# Nanobody variants at the surface of HPr

The target was the phosphocarrier protein HPr from *Bacillus*.

Target sequence: MRIEKNLIVTRKDGIYARPASEIVDGLKDYSCSVEFIFNDKKINAKSILQLMGLAVKRGAEIHVILDGEDADDALVFMQWFFK

Starting nanobody, numbered sequentially along its chain: EVQLVESGGGVVQPGRSLRLSCAASGFTSKLPLMHWVRQAPGKGLEWIGYILLPSYTEYNPSLKSLVTISRDDSTNTLYLQMNSLRAEDTAIYYCAKALPSDDFDPSSLNFGYWGKGTLVTVSS

Predicted complex (target, then binder):
Amino acid sequence: MRIEKNLIVTRKDGIYARPASEIVDGLKDYSCSVEFIFNDKKINAKSILQLMGLAVKRGAEIHVILDGEDADDALVFMQWFFK
Amino acid sequence: EVQLVESGGGVVQPGRSLRLSCAASGFTSKLPLMHWVRQAPGKGLEWIGYILLPSYTEYNPSLKSLVTISRDDSTNTLYLQMNSLRAEDTAIYYCAKALPSDDFDPSSLNFGYWGKGTLVTVSS
Repeated sequence: MRIEKNLIVTRKDGIYARPASEIVDGLKDYSCSVEFIFNDKKINAKSILQLMGLAVKRGAEIHVILDGEDADDALVFMQWFFK
Repeated sequence: EVQLVESGGGVVQPGRSLRLSCAASGFTSKLPLMHWVRQAPGKGLEWIGYILLPSYTEYNPSLKSLVTISRDDSTNTLYLQMNSLRAEDTAIYYCAKALPSDDFDPSSLNFGYWGKGTLVTVSS
């Protein structure tokens, strides 16, 4: 199952150390791959160093690619996180 | 196959407490965001709340003081604790898994997987 979705970064501090840690913790036990694309960079959303390296600020739109058996469940987590 | 089986319903006197269980199977990973909902006789569905992680719950404001949702990931079991039960709490109680949507809105969720429900009757 492959899902692609655009999400708005709604967190006050964008994707810095604390939000990045929370994303990794929320995604770590899903079996699907999760990638973010921003400014032509594609990164592994399960890697805290890669997430912080995107330097995504509040209000930015990211493209999310999820691929695996539980991609729908991981997308629900990401939608919750950026609600 | 995703399967959800509710249990713990029955006849209970007003003012008592009851804990419902939802046994979940068929997930390849940890238990995802899960909801409890109920349907009283002759009424529509009423959202009770959801749990995403052990520390992340949100409840229907009208029920918040009466209910607690918890989960045990070692057994893939979801719980609904209900306190100070009243006659209006008589309903079939369901656990459910939501499908992704364009907007996150718990009150408008379309549930893709449902349990069979467990009947709670609050009667003196």

Every structure and binding outcome here came from computational prediction, not from measurement.

## The binding loops along the target helix

In the first trial, L33→Y appeared to have no effect on predicted binding, so the starting design remained the parent, the best design so far and the basis of the next trial. Binder L33, in CDR1, had rested against target V76. The tyrosine could not be placed reliably, leaving it unclear whether the ring preserved this hydrophobic contact.

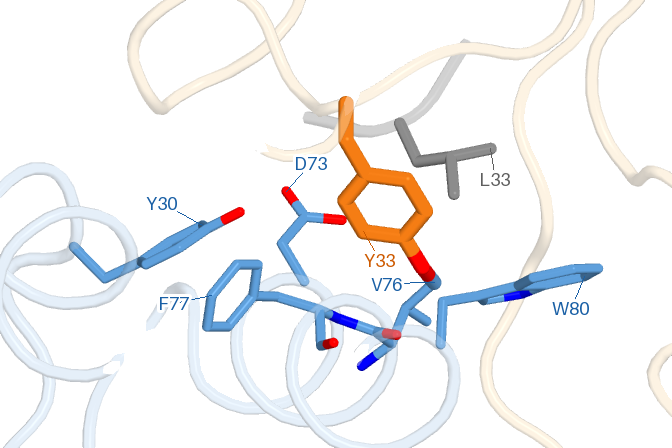
Binder L33→Y near target V76, F77 and W80, with the old side chain in gray, the new one in orange and target residues in blue. These views use one predicted model apiece and draw its polar contacts as dashes; the text goes by what most predictions agree on, which may be fewer bonds.

The combination L52→F/D102→N/F104→L counted as a predicted loss for binding. In the parent, binder L52 lay against target F77 and W80, binder F104 met target W80 and K83, and binder D102 formed a salt bridge with target K5. Reshaping two hydrophobic contacts or removing the charge could have been responsible, but the variant's pose was too uncertain to distinguish these explanations.

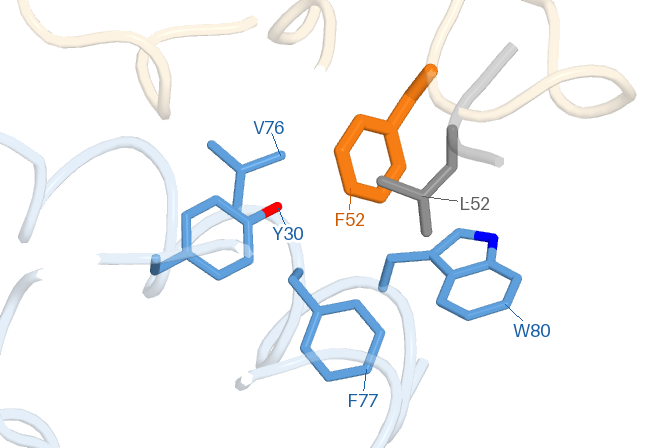
Binder L52→F beside target V76, F77 and W80.

L99→G modified CDR3, and predicted affinity fell. Binder L99 had only grazed target V76, and the glycine's position was uncertain, so the contacts explained little. Glycine may have made the loop more flexible and its binding conformation harder to hold.

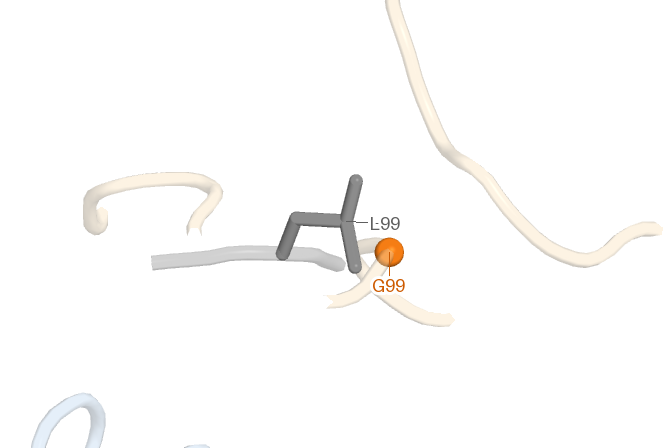
Binder L99→G, with no target residue near enough to be drawn.

Compared with the parent, the binder carrying K30→F/P32→H/K97→H showed a loss of predicted affinity. Binder K30 had brushed target D29, binder P32 had rested on target D73, and binder K97 had formed salt bridges with target D72 and D73. No dependable pose emerged. Removing two lysines beside an acidic surface was a plausible cost, since histidine is mostly uncharged at neutral pH, although the proline replacement could also have contributed.

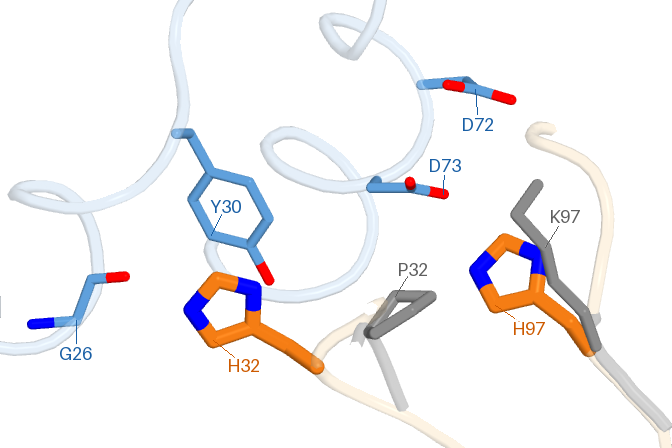
Binder P32→H/K97→H, superimposed on the parent's pose, near target Y30, D72 and D73.

Modelling suggested that S29→N/P32→M/P100→E loosened binding relative to the parent. Binder S29 had lain against target Y30 and hydrogen-bonded to target D70 and the backbone of target D29 and S31. Binder P32 had met target D73, while binder P100 sat on the target helix at D72, L75 and V76. The new contacts could not be established. A glutamate near target D72 might have been repelled, and losing both prolines might have relaxed the loops.

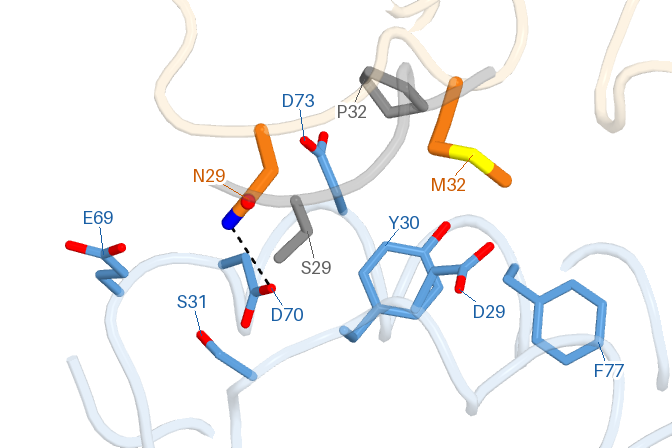
Binder S29→N/P32→M near target D29, Y30, S31, D70 and D73.

S101→R appeared to leave predicted binding unchanged. Both serine and arginine at this CDR3 position made a backbone hydrogen bond to target Q79. Such a bond depends little on the side chain, which probably explained the tolerance.

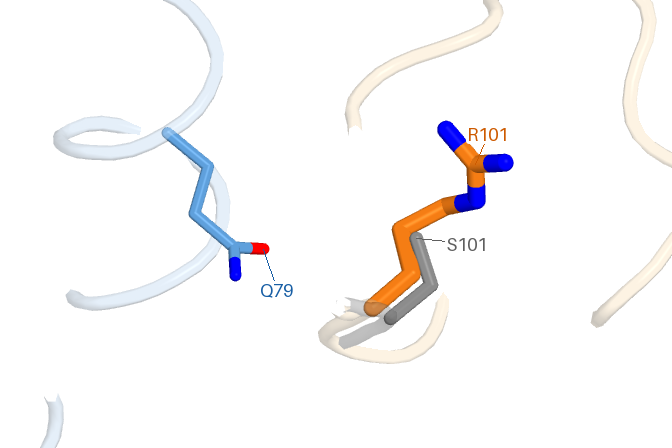
Binder S101→R beside target Q79.

## The acidic patch and its surroundings

S29→T/P32→L/P100→S was judged a setback for predicted binding. It again altered the binder serine that bonded to the target's D29, S31 and D70, together with the binder prolines lying along target D72 to V76. The variant's pose was unreliable. Since no charge was introduced this time, a change in fit or loop shape seemed the likelier cause, though no single replacement could be blamed.

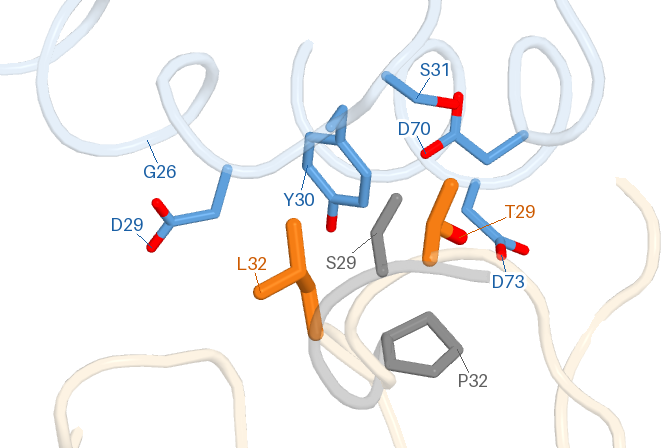
Binder S29→T/P32→L, superimposed on the parent's pose, near target D29, Y30, S31, D70 and D73.

When the binder was modified by S29→K alone, its predicted affinity held steady. The lysine gave up the serine's hydrogen bonds and only skimmed target D29, S31 and D70. Binder L33, Y56 and K97 also lost their respective contacts with target V76, W80 and D72, while binder H35, Y50 and L52 gained contacts with target W80, K83 and F81. These gains may have offset the losses, and the parent was retained.

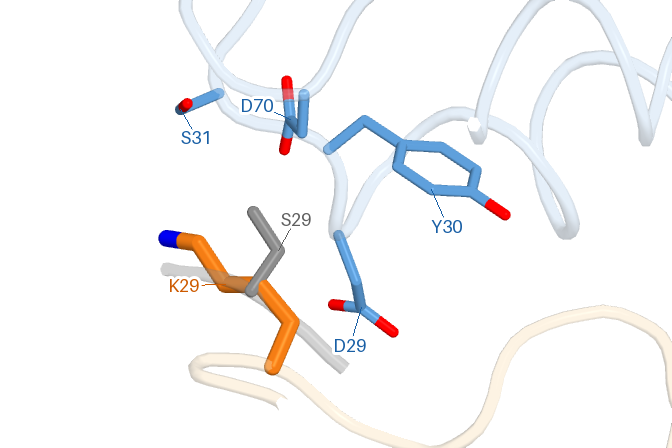
Binder S29→K among target D29, Y30, S31 and D70.

Relative to the parent, the binder carrying P32→T/Y50→V/Y56→F showed essentially no change in computed affinity. Binder P32 had contacted target D73, and both CDR2 tyrosines had leaned on target W80, with binder Y50 also hydrogen-bonding to it. The result suggested that neither hydroxyl group was essential, but without a trustworthy pose, compensation among the replacements could not be excluded.

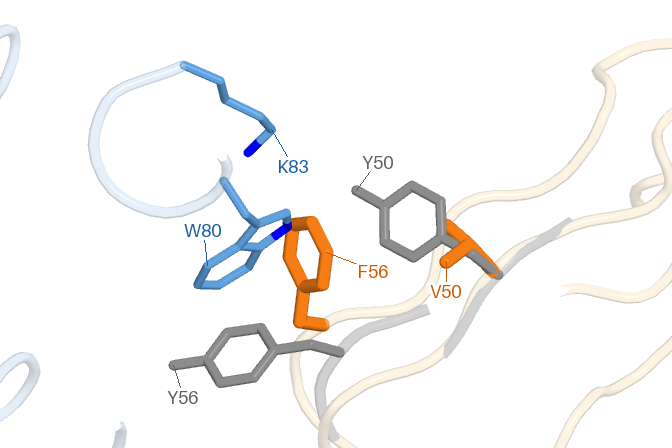
Binder Y50→V/Y56→F, superimposed on the parent's pose, beside target W80 and K83.

The modelled complex indicated that G112→D did not change binding appreciably. Binder G112, in CDR3, had made no consistent contact, whereas the aspartate brought a negative charge near target D72. Any repulsion was apparently too weak to matter.

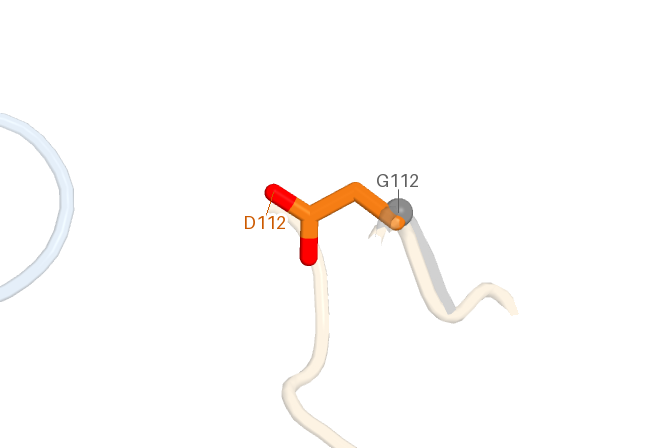
Binder G112→D, with no target residue near enough to be drawn.

P32→Y appeared to impair predicted binding. The binder proline had fitted against target D73, and the tyrosine found no well-defined position. Histidine, methionine and leucine here had also occurred in poorer variants, whereas threonine had occurred in a neutral one. The site therefore seemed to prefer a compact residue, although only tyrosine was tested alone.

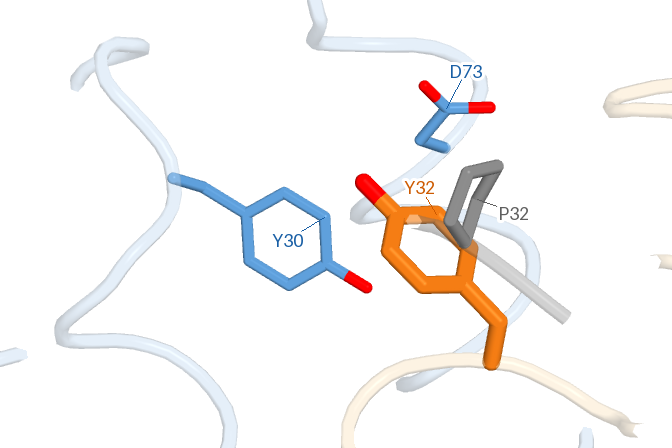
Binder P32→Y beside target Y30 and D73.

## The surface around target W80

F104→P was a predicted winner for binding by a large margin, and the variant became the parent. Binder F104 had contacted target W80 and K83; the proline kept both and added target Q79. Elsewhere, binder K30 gained a hydrogen bond to the backbone of target D25, and binder H35 and L52 settled against target W80 and F81, respectively. Binder Y56 left target W80, and binder K97 lost its salt bridge to target D72. The smaller, more constrained proline may have shaped CDR3 so that the neighbouring loops seated better.

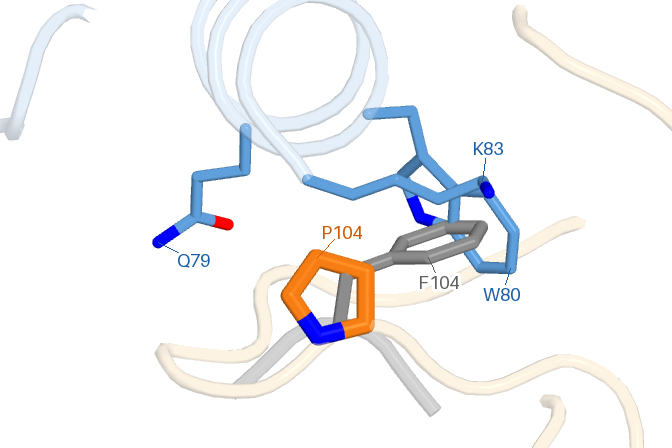
Binder F104→P beside target Q79, W80 and K83.

L53→G/D105→S/G112→A was introduced into this new parent, and predicted affinity fell steeply. Binder L53, in CDR2, had nestled against target E22, D25 and F77, whereas binder D105 scarcely reached target W80 and binder G112 had no stable partner. Loss of the leucine side chain was the most obvious candidate, but it was not tested alone and the variant's pose was uncertain.

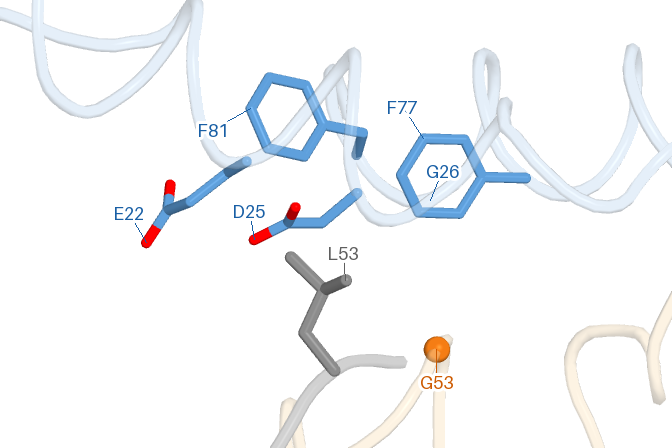
Binder L53→G, superimposed on the parent's pose, near target E22, D25, F77 and F81.

In comparison with the parent, the binder carrying D105→F showed lower predicted affinity. The aspartate had made only glancing contact with target W80, and the phenylalanine did little more against target W80 and K83. Binder S29 and L109 gained contacts with target Y30 and W80, respectively, and the binder's own D73 was no longer near the like charge of target D29. However, hydrogen bonds from binder K30 to the target D25 backbone and from binder S55 to target E22 disappeared, possibly outweighing those gains.

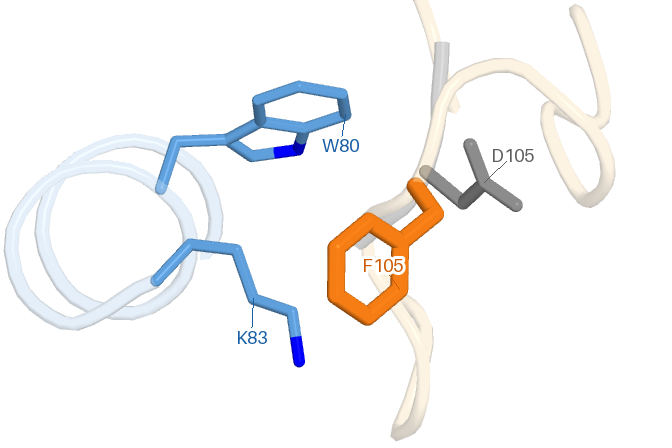
Binder D105→F near target W80 and K83.

The modelled complex suggested that H35→L tightened binding, and this replacement was carried forward alongside F104→P. Both histidine and leucine lay against target W80. With leucine present, binder A98 also reached that tryptophan, and the close approach of binder D73 to target D29 was lost. A nonpolar side chain probably complemented the indole ring better than the polar histidine had.

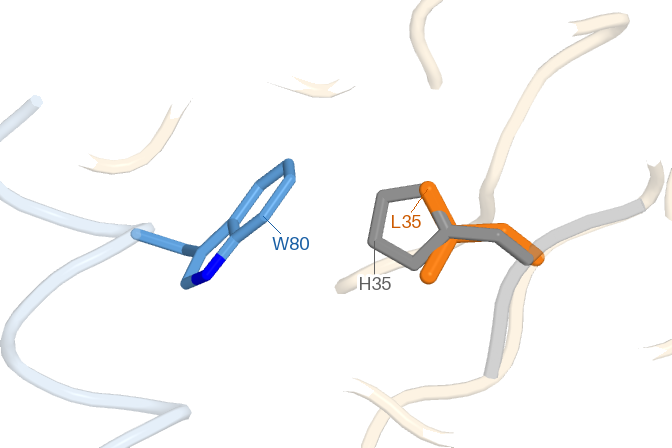
Binder H35→L beside target W80.

P106→D appeared to impair predicted binding severely. Binder P106 had formed part of the CDR3 surface against target W80, and the aspartate could not be located with confidence. The replacement probably both released a backbone constraint and put a charge where a nonpolar contact was preferred.

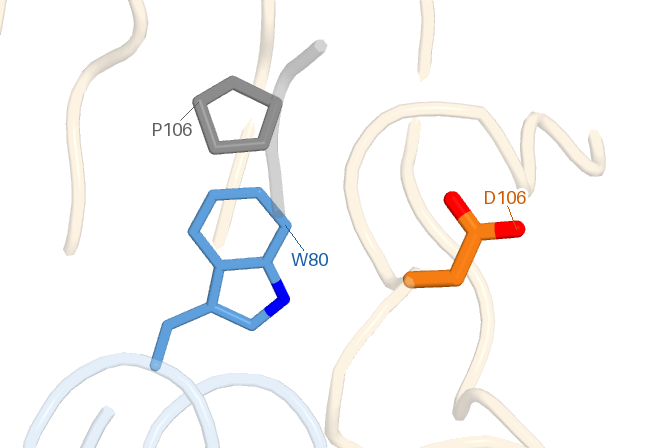
Binder P106→D, superimposed on the parent's pose, beside target W80.

## The rim and adjoining contacts

S55→T was best described as neutral for predicted binding and was not retained. Binder S55, in CDR2, had hydrogen-bonded to target E22, which the threonine only lightly touched. That bond by itself therefore seemed to contribute little.

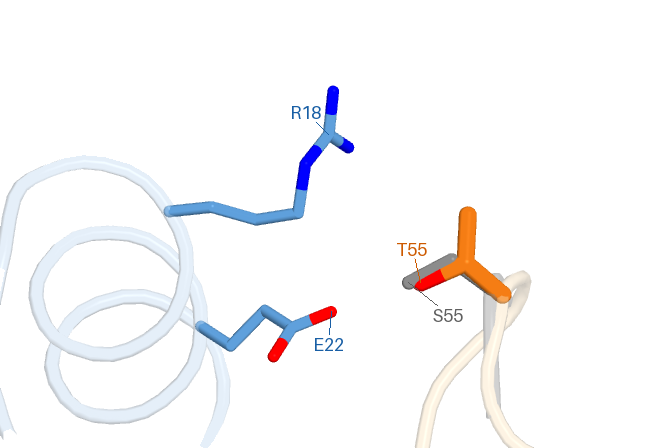
Binder S55→T near target R18 and E22.

With T28→V/L33→A/S101→N, the binder's predicted affinity rose, and all three replacements passed into the parent. Binder T28 had hardly reached target E69, whereas valine rested against target E69 and D70. Alanine at binder position 33 kept the leucine's contact with target W80 but not with target V76, which binder P32 now met. Binder N101 preserved the backbone hydrogen bond to target Q79. In addition, binder S29 gained contact with target Y30 and binder K30 formed a salt bridge with target D29, while the bridge between binder E58 and target K83 was lost. CDR1 may have seated more closely, but the benefit could not be assigned to one replacement.

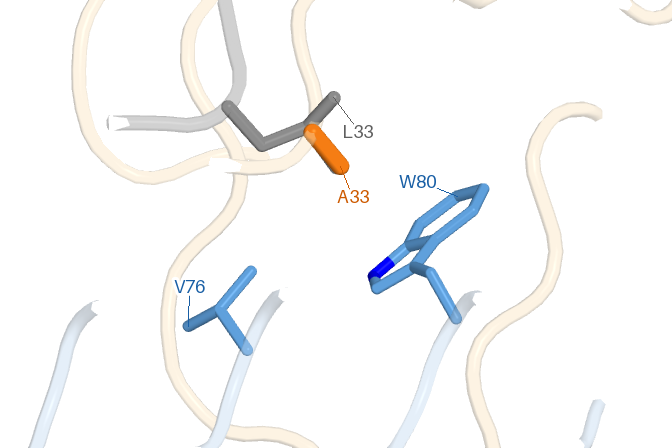
Binder L33→A beside target V76 and W80.

Against that parent, the binder carrying D102→N showed a large loss of predicted affinity. Asparagine retained the aspartate's hydrogen bond to target Q79 but lost the salt bridge with target K5. In CDR1, binder S29 switched its hydrogen bond from target D70 to target D73, and binder K30 lost both its bond to the target G26 backbone and its packing against target D29. Since aspartate and asparagine are nearly the same size, the missing charge was the likeliest cause.

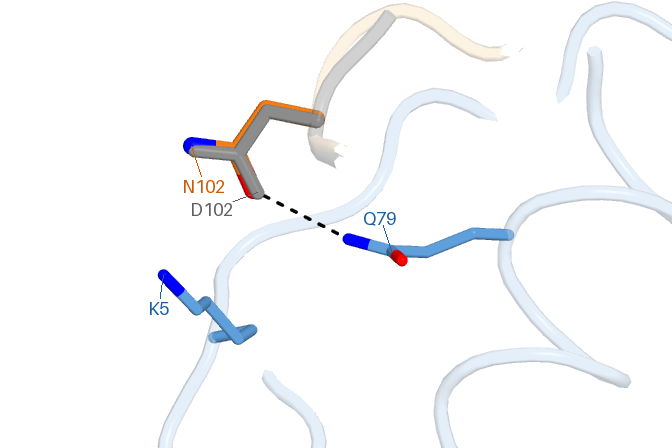
Binder D102→N beside target K5 and Q79.

## The interface as a whole

The best design carried T28→V/L33→A/H35→L/S101→N/F104→P. It was predicted to bind far better than the starting nanobody, although confidence in its modelled interface was only moderate.

Final sequence: EVQLVESGGGVVQPGRSLRLSCAASGFVSKLPAMLWVRQAPGKGLEWIGYILLPSYTEYNPSLKSLVTISRDDSTNTLYLQMNSLRAEDTAIYYCAKALPNDDPDPSSLNFGYWGKGTLVTVSS

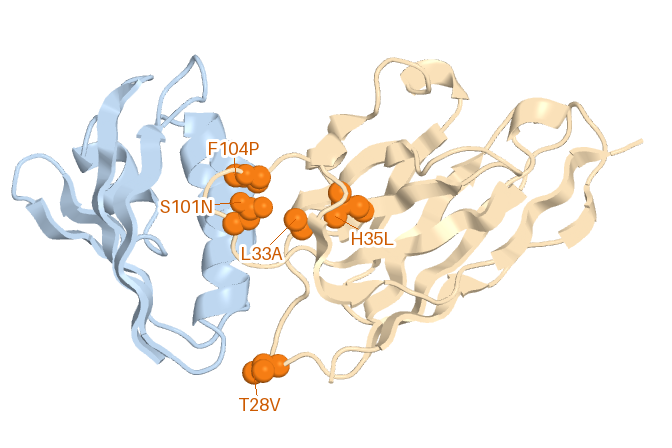
The final complex, with the target in pale blue, the binder in pale orange and side chains that differ from the start as orange spheres.

The predictions favored a largely nonpolar enclosure for target W80, formed by binder A33, L35, Y50, L52, A98, P104, P106 and F111. Single replacements supported leucine at 35 and proline at 104 and 106 most directly. Binder L52 and L53 extended this surface over target F77, and binder P32 and P100 covered the helix around target V76.

Around that core, the predictions favored complementary charges, above all an aspartate at binder position 102 opposite target K5. Lysines at binder positions 30 and 97 paired with target D29 and D73, although they were only ever replaced in combination. Binder positions 55, 101 and 112 each tolerated a single replacement. The changes to avoid, according to the predictions, were neutralizing binder D102 and giving the binder a bulky residue at 32, glycine at 99, phenylalanine at 105 or aspartate at 106.